Researcher: The target is a DUF2218 domain-containing protein from Alphaproteobacteria: MGSTISKHVSEAIVRTEKAGRYLQQLSKHFGHKVPVQGDERQCHIGFPMGACTLEAEPGSNTLTLRLTAATAKDVGRLEEIVGGHLVRFAFREDLRVDWNSIGKA

The starting minibinder is: PADDFDVEEAYAAVLDALMERFIKRYERRNGGPPTLEAFERIFFKIQRFMRAYARYLERVERRRRRARLQ

This is the structural model for those sequences.
């Protein structure tokens, strides 16, 4: 049985041919500081205030980022952390990371 | 030309090495690992260098591409 607390969820779907590269780069980068588990296709990052999952299905050209936290403030903070780092890794692509709140319950 | 120059790989490798170096320095000076806030400060501190390095890598890539076309 999984988590029982209500969570705020935010998601970004980023179109890029380099989705797998960015997933691995985010994983290694945050692995310096926080627990990271997964492989080249999906990864879970455990932040003090919530969690981030990354998915990069081969051939899809899509990096899916999903954030969960107990409060909207914490989700917003994770959006800034994860999105800000991704944009800087993707220095050649002018990526926009558009977060969409899904399921506030 | 068979030169396998990958700008993004070189950029990622240097960024990772700098983060590791500054985290280790932080740990020596402060007696423990950085907080997430300090980790972010380290990341943003190196960004001016990383931007300049990215421009340098792109210049190297252009020179290599030009040399292959000759």
């Amino acid at each position: 049985m999984g988590s029982t607390i209500s969570k705020h969820v935010s998601e970004a779907i980023v179109r890029t041919e380099k989705a797998g590269r960015y997933l691995q780069q985010l994983s290694k980068h945050f692995g310096h500081k926080v627990p990271v588990q997964g492989d080249e296709r999906q990864c879970h990052i455990g932040f003090p205030m919530g969690a981030c999952t990354l998915e990069a299905e081969p051939g899809s050209n899509t990096l899916t980022l999903r954030l969960t936290a107990a409060t909207a403030k914490d989700v917003g903070r994770l959006e800034e952390i994860v999105g800000g780092h991704l944009v800087r890794f993707a220095f050649r692509e002018d990526l926009r990371v558009d977060w969409n709140s899904i399921g506030k319950a | 030309p068979a030169d396998d120059f990958d700008v993004e790989e070189a950029y990622a490798a240097v960024l990772d090495a700098l983060m590791e170096r500054f985290i280790k320095r932080y740990e020596r000076r402060n007696g423990g690992p950085p907080t997430l806030e300090a980790f972010e400060r380290i990341f943003f501190k190196i960004q001016r260098f990383m931007r300049a390095y990215a421009r340098y890598l792109e210049r190297v890539e252009r020179r290599r591409r030009r040399a292959r076309l000759q």

Modeller: Every structure and outcome here is a computed prediction, and none is a laboratory measurement.

Researcher: What does F39M do? The binder's F39, in helix 2, rests against the target's H29, F30 and K33.

Modeller: Predicted binding is much weaker. M39 keeps only K33, and the binder's F44 loses the target's R88. A flexible methionine probably cannot replace a flat ring against the aromatic H29 and F30.

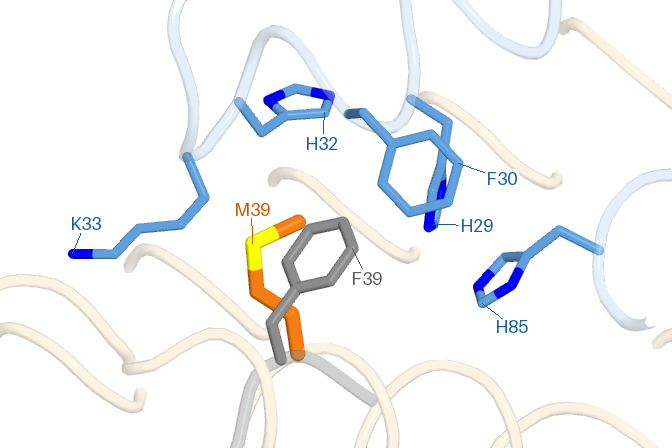
F39M near target H29, F30 and K33, with the old side chain gray, the new one orange and target residues blue. The close-ups each come from a single predicted structure, whose polar contacts are dashed; some don't hold up in repeat predictions, and the text doesn't count them.

Researcher: And D16Y+F43Y+F44Q? In helix 1, D16 salt-bridges to target K28 and hydrogen-bonds to H32. In helix 2, F43 touches target H29, H85, R88 and F89, while F44 touches R88.

Modeller: This mutant falls far behind in the prediction. Y16 merely packs on K28 and H32, Y43 loses F89, and Q44 has no stable partner. The binder's Y11 also loses its hydrogen bond to target R88, and its E40 a salt bridge to target R77. The hydroxyl at 43 may fit poorly, but no mutation is isolated.

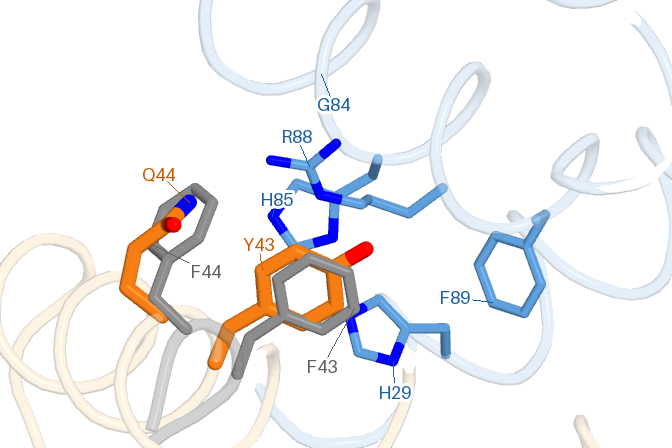
F43Y and F44Q with target H29, H85, R88 and F89.

Researcher: What about E58K? This helix 2 glutamate forms a salt bridge with the target's R92.

Modeller: Predicted binding is weaker. K58 packs against target F91 and hydrogen-bonds to its backbone, which apparently does not repay losing the charge pair with R92.

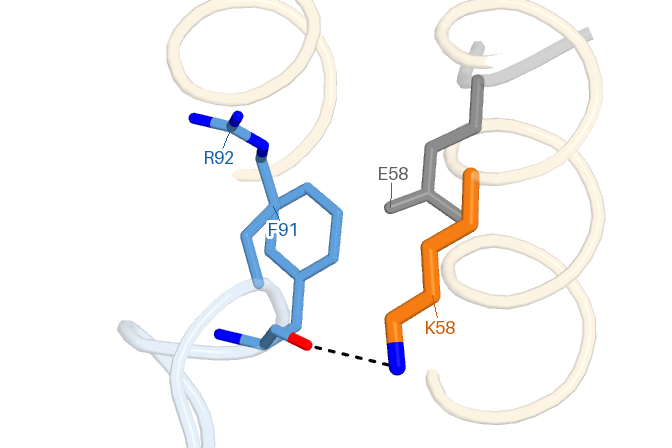
E58K beside target F91 and R92.

Researcher: L36, early in helix 2, nestles against target F47, P48, M49 and I81. How does L36S fare?

Modeller: It comes out far behind, and the prediction finds no reliable placement for the binder. Serine is probably too small and polar to cover that hydrophobic patch.

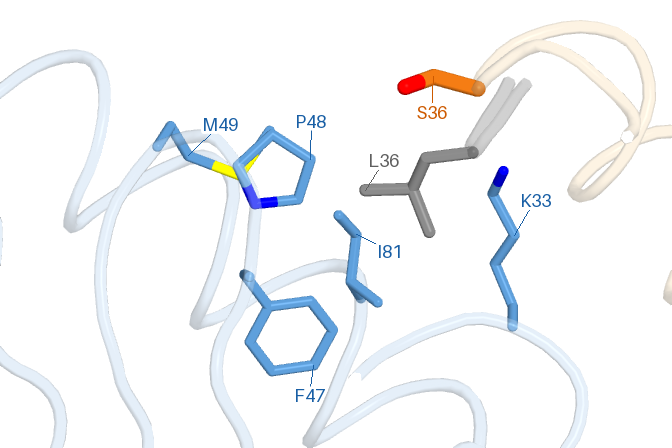
L36S overlaid on the earlier pose, near target F47, P48, M49 and I81.

Researcher: And L36H, against the same patch?

Modeller: Predicted binding is weaker, though the drop is smaller than with serine. H36 reaches only P48, and the binder's Y11 loses its hydrogen bond. Histidine supplies bulk, but its polarity likely suits this surface poorly.

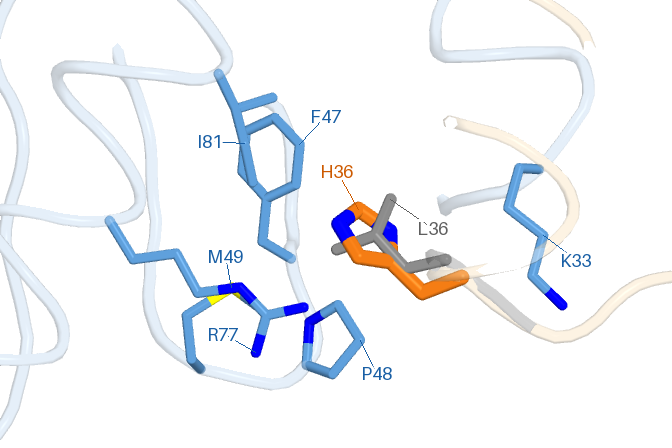
L36H with target F47, P48, M49 and I81.

Researcher: How about A12F+D16A+F39W? A12, in helix 1, touches target Q25. D16 pairs with target K28 and H32, and F39 lies on H29, F30 and K33.

Modeller: It comes out ahead in the prediction and becomes the working design. F12 spreads across target R21, Q25 and F89, and W39 adds H85 to the old ring's partners. A16 has no lasting contact, and the binder's I23 leaves H32. Broader aromatic packing may outweigh those losses, though no single mutation can take the credit.

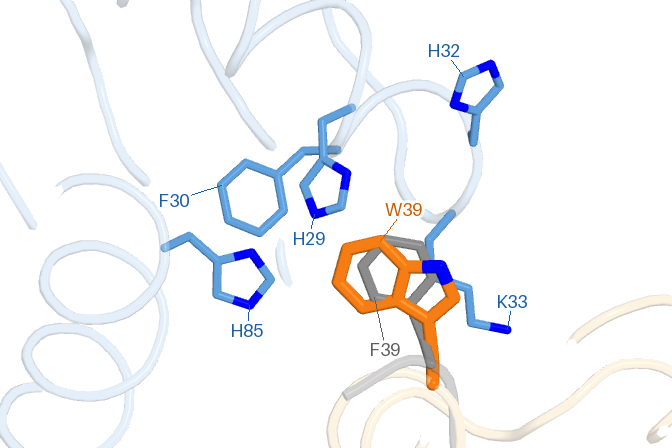
F39W among target H29, F30, K33 and H85.

Researcher: What happens with F43N? F43 sits among the target's H29, H85, R88 and F89.

Modeller: Predicted binding is much weaker, with no dependable pose. A small polar amide probably leaves this largely aromatic pocket unfilled.

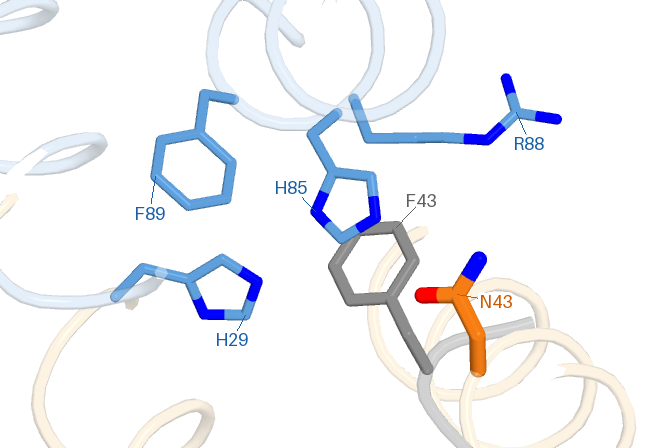
F43N overlaid on the earlier pose, near target H29, H85, R88 and F89.

Researcher: And Y11F+W39F+Q47M? Y11, in helix 1, packs on target F91 and hydrogen-bonds to the backbone of R88. W39 covers target H29, F30, K33 and H85, and Q47, in helix 2, leans on R88.

Modeller: The prediction is about level, so the working design stays. F11 keeps F91 without the hydrogen bond, F39 gives up only H85, and M47 still touches R88. The rings at 11 and 39 may matter more than those extra contacts.

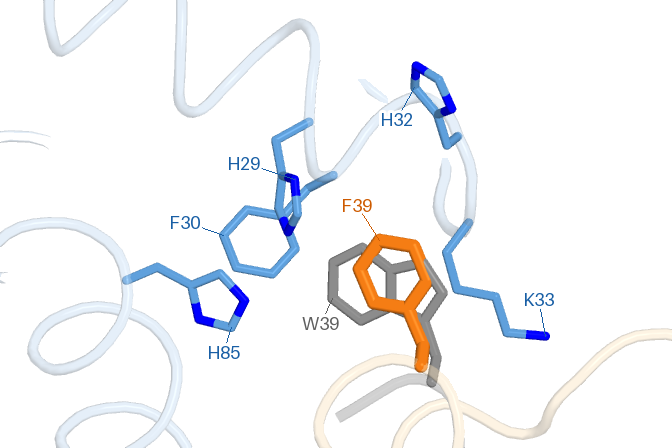
W39F with target H29, F30, K33 and H85.

Researcher: What does F44E do? In the working design, F44 has no consistent contact with the target.

Modeller: Predicted binding is essentially unchanged, and the mutation is not kept. E44 gains a salt bridge to target R88, but the cost of stripping water from both charges may cancel the benefit.

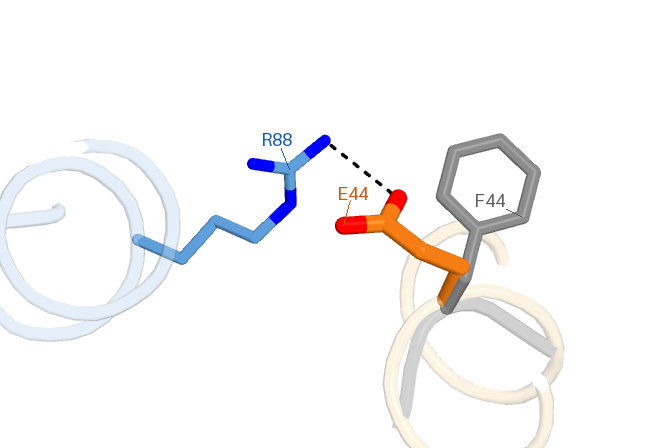
F44E beside target R88.

Researcher: And Q47M alone, where the glutamine rests on target R88?

Modeller: It comes out roughly even in the prediction, so Q47 stays. Methionine touches R88 too, suggesting that the amide is not needed.

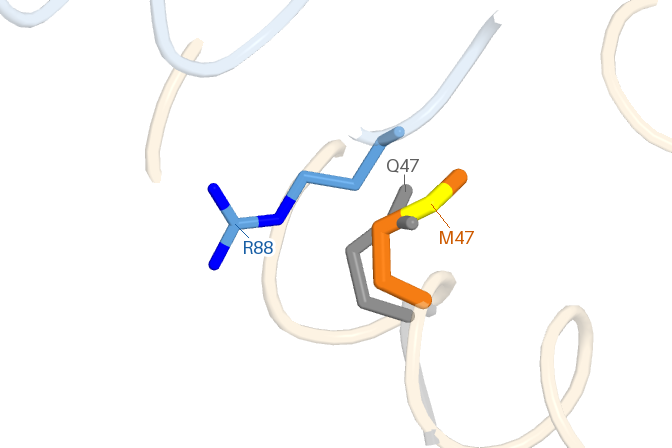
Q47M beside target R88.

Researcher: How does L36Q+E40Y+Q47L fare? Along helix 2, L36 now touches target P48 and M49, E40 touches I81, and Q47 touches R88.

Modeller: Predicted binding is much weaker, and the binder's position becomes uncertain. A polar residue at 36 would fit the serine and histidine results, but the other mutations may contribute.

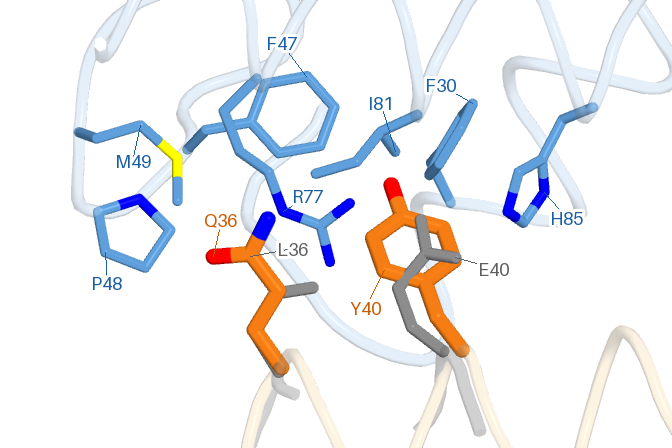
L36Q and E40Y overlaid on the earlier pose, near target P48, M49, R77 and I81.

Researcher: What about E40L, where the glutamate lies against target I81?

Modeller: Predicted binding is stronger, and this becomes the working design. L40 also packs on I81, while the binder's W39 loses target H85. The likely gain is a better chemical match, with a hydrophobic side chain replacing a charge against isoleucine.

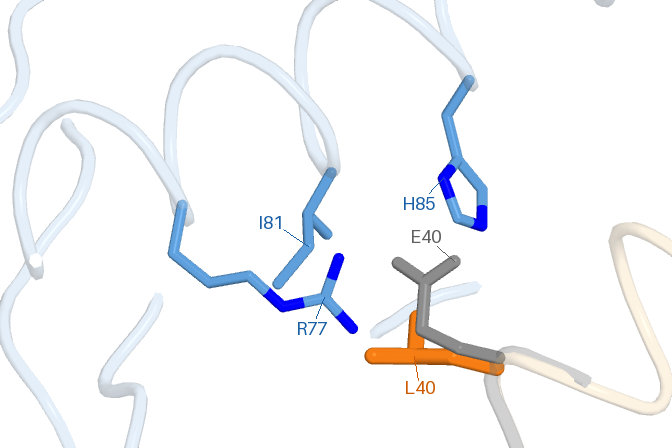
E40L with target R77, I81 and H85.

Researcher: And E8A+M19Y+L40Y? In helix 1, E8 salt-bridges to target K18 and R21 and touches F91 and R92, while M19 rests on H29. L40 lies on target I81.

Modeller: The mutant lands far behind in the prediction, without a trustworthy pose. Alanine cannot form those salt bridges, and either tyrosine might crowd the interface. Both mutants carrying Y40 fare badly, but neither isolates it.

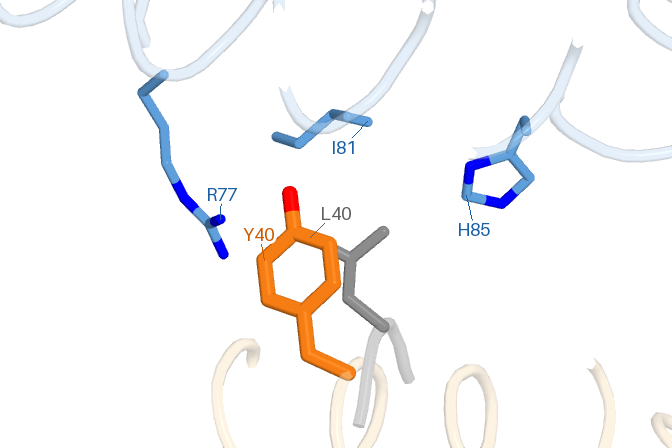
L40Y overlaid on the earlier pose, near target R77, I81 and H85.

Researcher: What does E8D+Y11Q+E61Q do? E8 pairs with target K18 and R21, Y11 holds F91 and the R88 backbone, and E61, in helix 2, salt-bridges to R92.

Modeller: Predicted binding is much weaker, and the binder sits differently. D8 and Q61 find no stable partners, and Q11 only grazes target P48. The old contacts go at each site, so the cause is unclear.

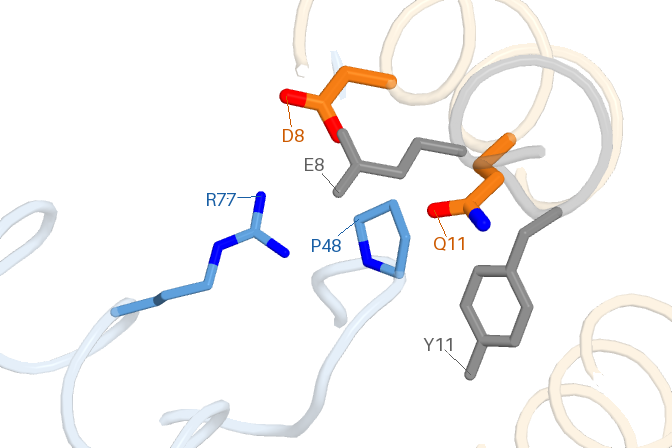
E8D and Y11Q near target P48 and R77, with the old binder overlaid on the mutant's pose.

Researcher: And Y11Q by itself, replacing the tyrosine on target F91 and R88?

Modeller: It also falls far behind in the prediction. The binder shifts pose, with Q11 against target P48, so this mutation alone is enough to displace it. Since a mutant carrying F11 holds level, the ring is probably more important than the hydroxyl.

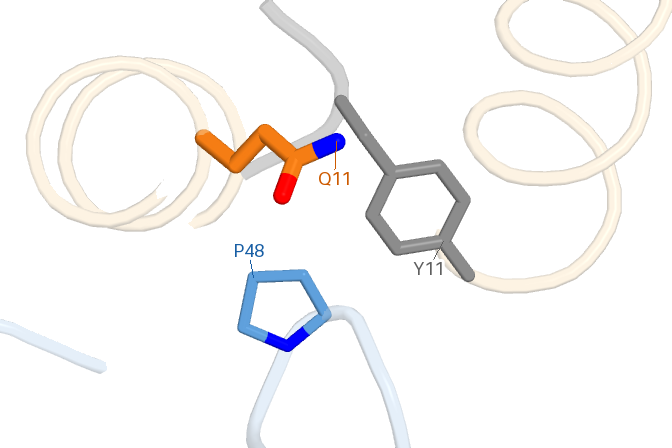
Y11Q near target P48, with the old binder overlaid on the mutant's pose.

Researcher: How about L36F? In the working design, L36 touches only target P48.

Modeller: Predicted binding barely changes, so leucine stays. F36 reaches target V34, F47, P48, M49 and I81, while the binder's F44 loses G84. Either hydrophobic residue seems to serve, and wider contact brings no clear gain.

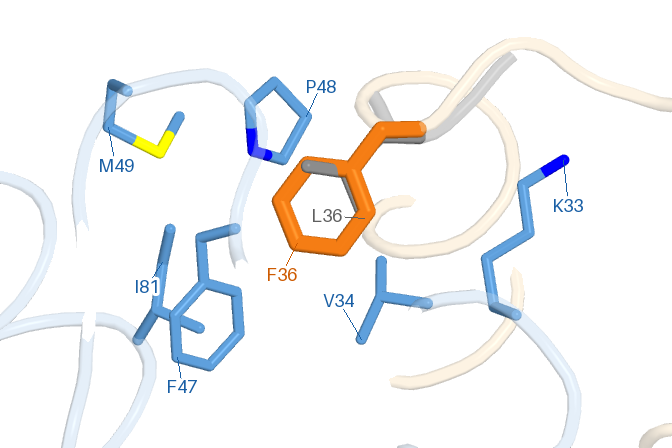
L36F with target V34, F47, P48, M49 and I81.

Researcher: What about F44E in this working design, where F44 lies against target G84, H85 and R88?

Modeller: The two come out about even in the prediction, and F44 remains. E44 trades that packing for a salt bridge to R88, apparently of similar worth.

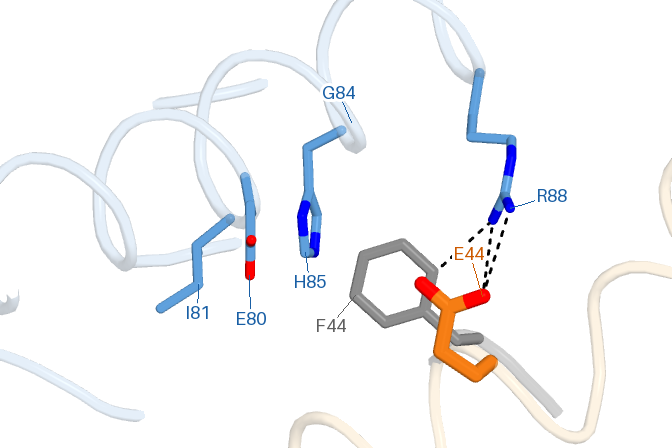
F44E with target G84, H85 and R88.

Researcher: And E8R+F43M+E58Q? E8 pairs with target K18 and R21, F43 fills the pocket of H29, H85, R88 and F89, and E58 pairs with R92.

Modeller: Predicted binding is much weaker, and no pose emerges with confidence. R8 would bring positive charge to a positive patch, M43 lacks the ring, and Q58 cannot form a salt bridge. Any of these could be responsible.

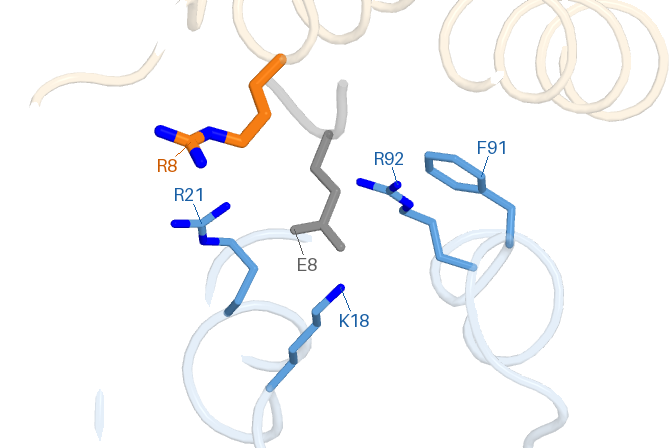
E8R overlaid on the earlier pose, near target K18, R21, F91 and R92.

Researcher: Which design is best overall?

Modeller: The one carrying A12F+D16A+F39W+E40L, which comes out far ahead of the start and has a confidently predicted interface: PADDFDVEEAYFAVLAALMERFIKRYERRNGGPPTLEAWLRIFFKIQRFMRAYARYLERVERRRRRARLQ

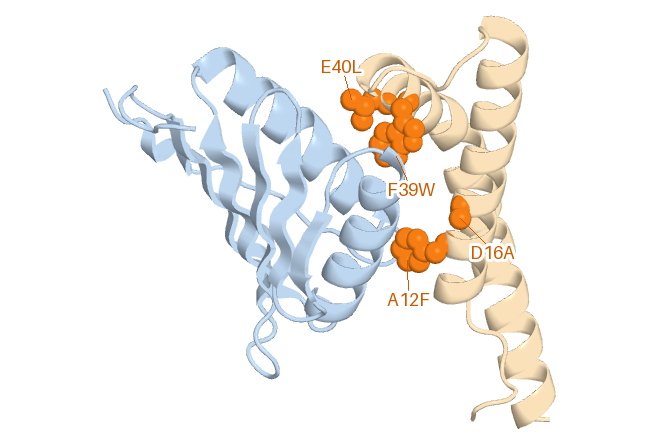
The final complex, with the target pale blue, the binder pale orange and side chains that differ from the start as orange spheres.

Researcher: What does this target want from a binder?

Modeller: The predictions favor aromatic rings at binder position 11 against target F91, at 39 against H29, F30 and K33, and at 43 among H29, H85, R88 and F89. Phenylalanine at 12 may help, though it only appears alongside other mutations. They also favor leucine or phenylalanine at 36, by target P48, and leucine over glutamate at 40, against I81.

Around that core, glutamate at 58 suits the target's R92. Glutamates at 8, facing target K18 and R21, and at 61, facing R92, look worth keeping on less direct evidence. Positions 44 and 47, beside target R88, tolerate some change. The predictions argue against polar replacements for the side chains at 11, 36 and 43, methionine at 39 and lysine at 58, and they give reason for caution with tyrosine at 40.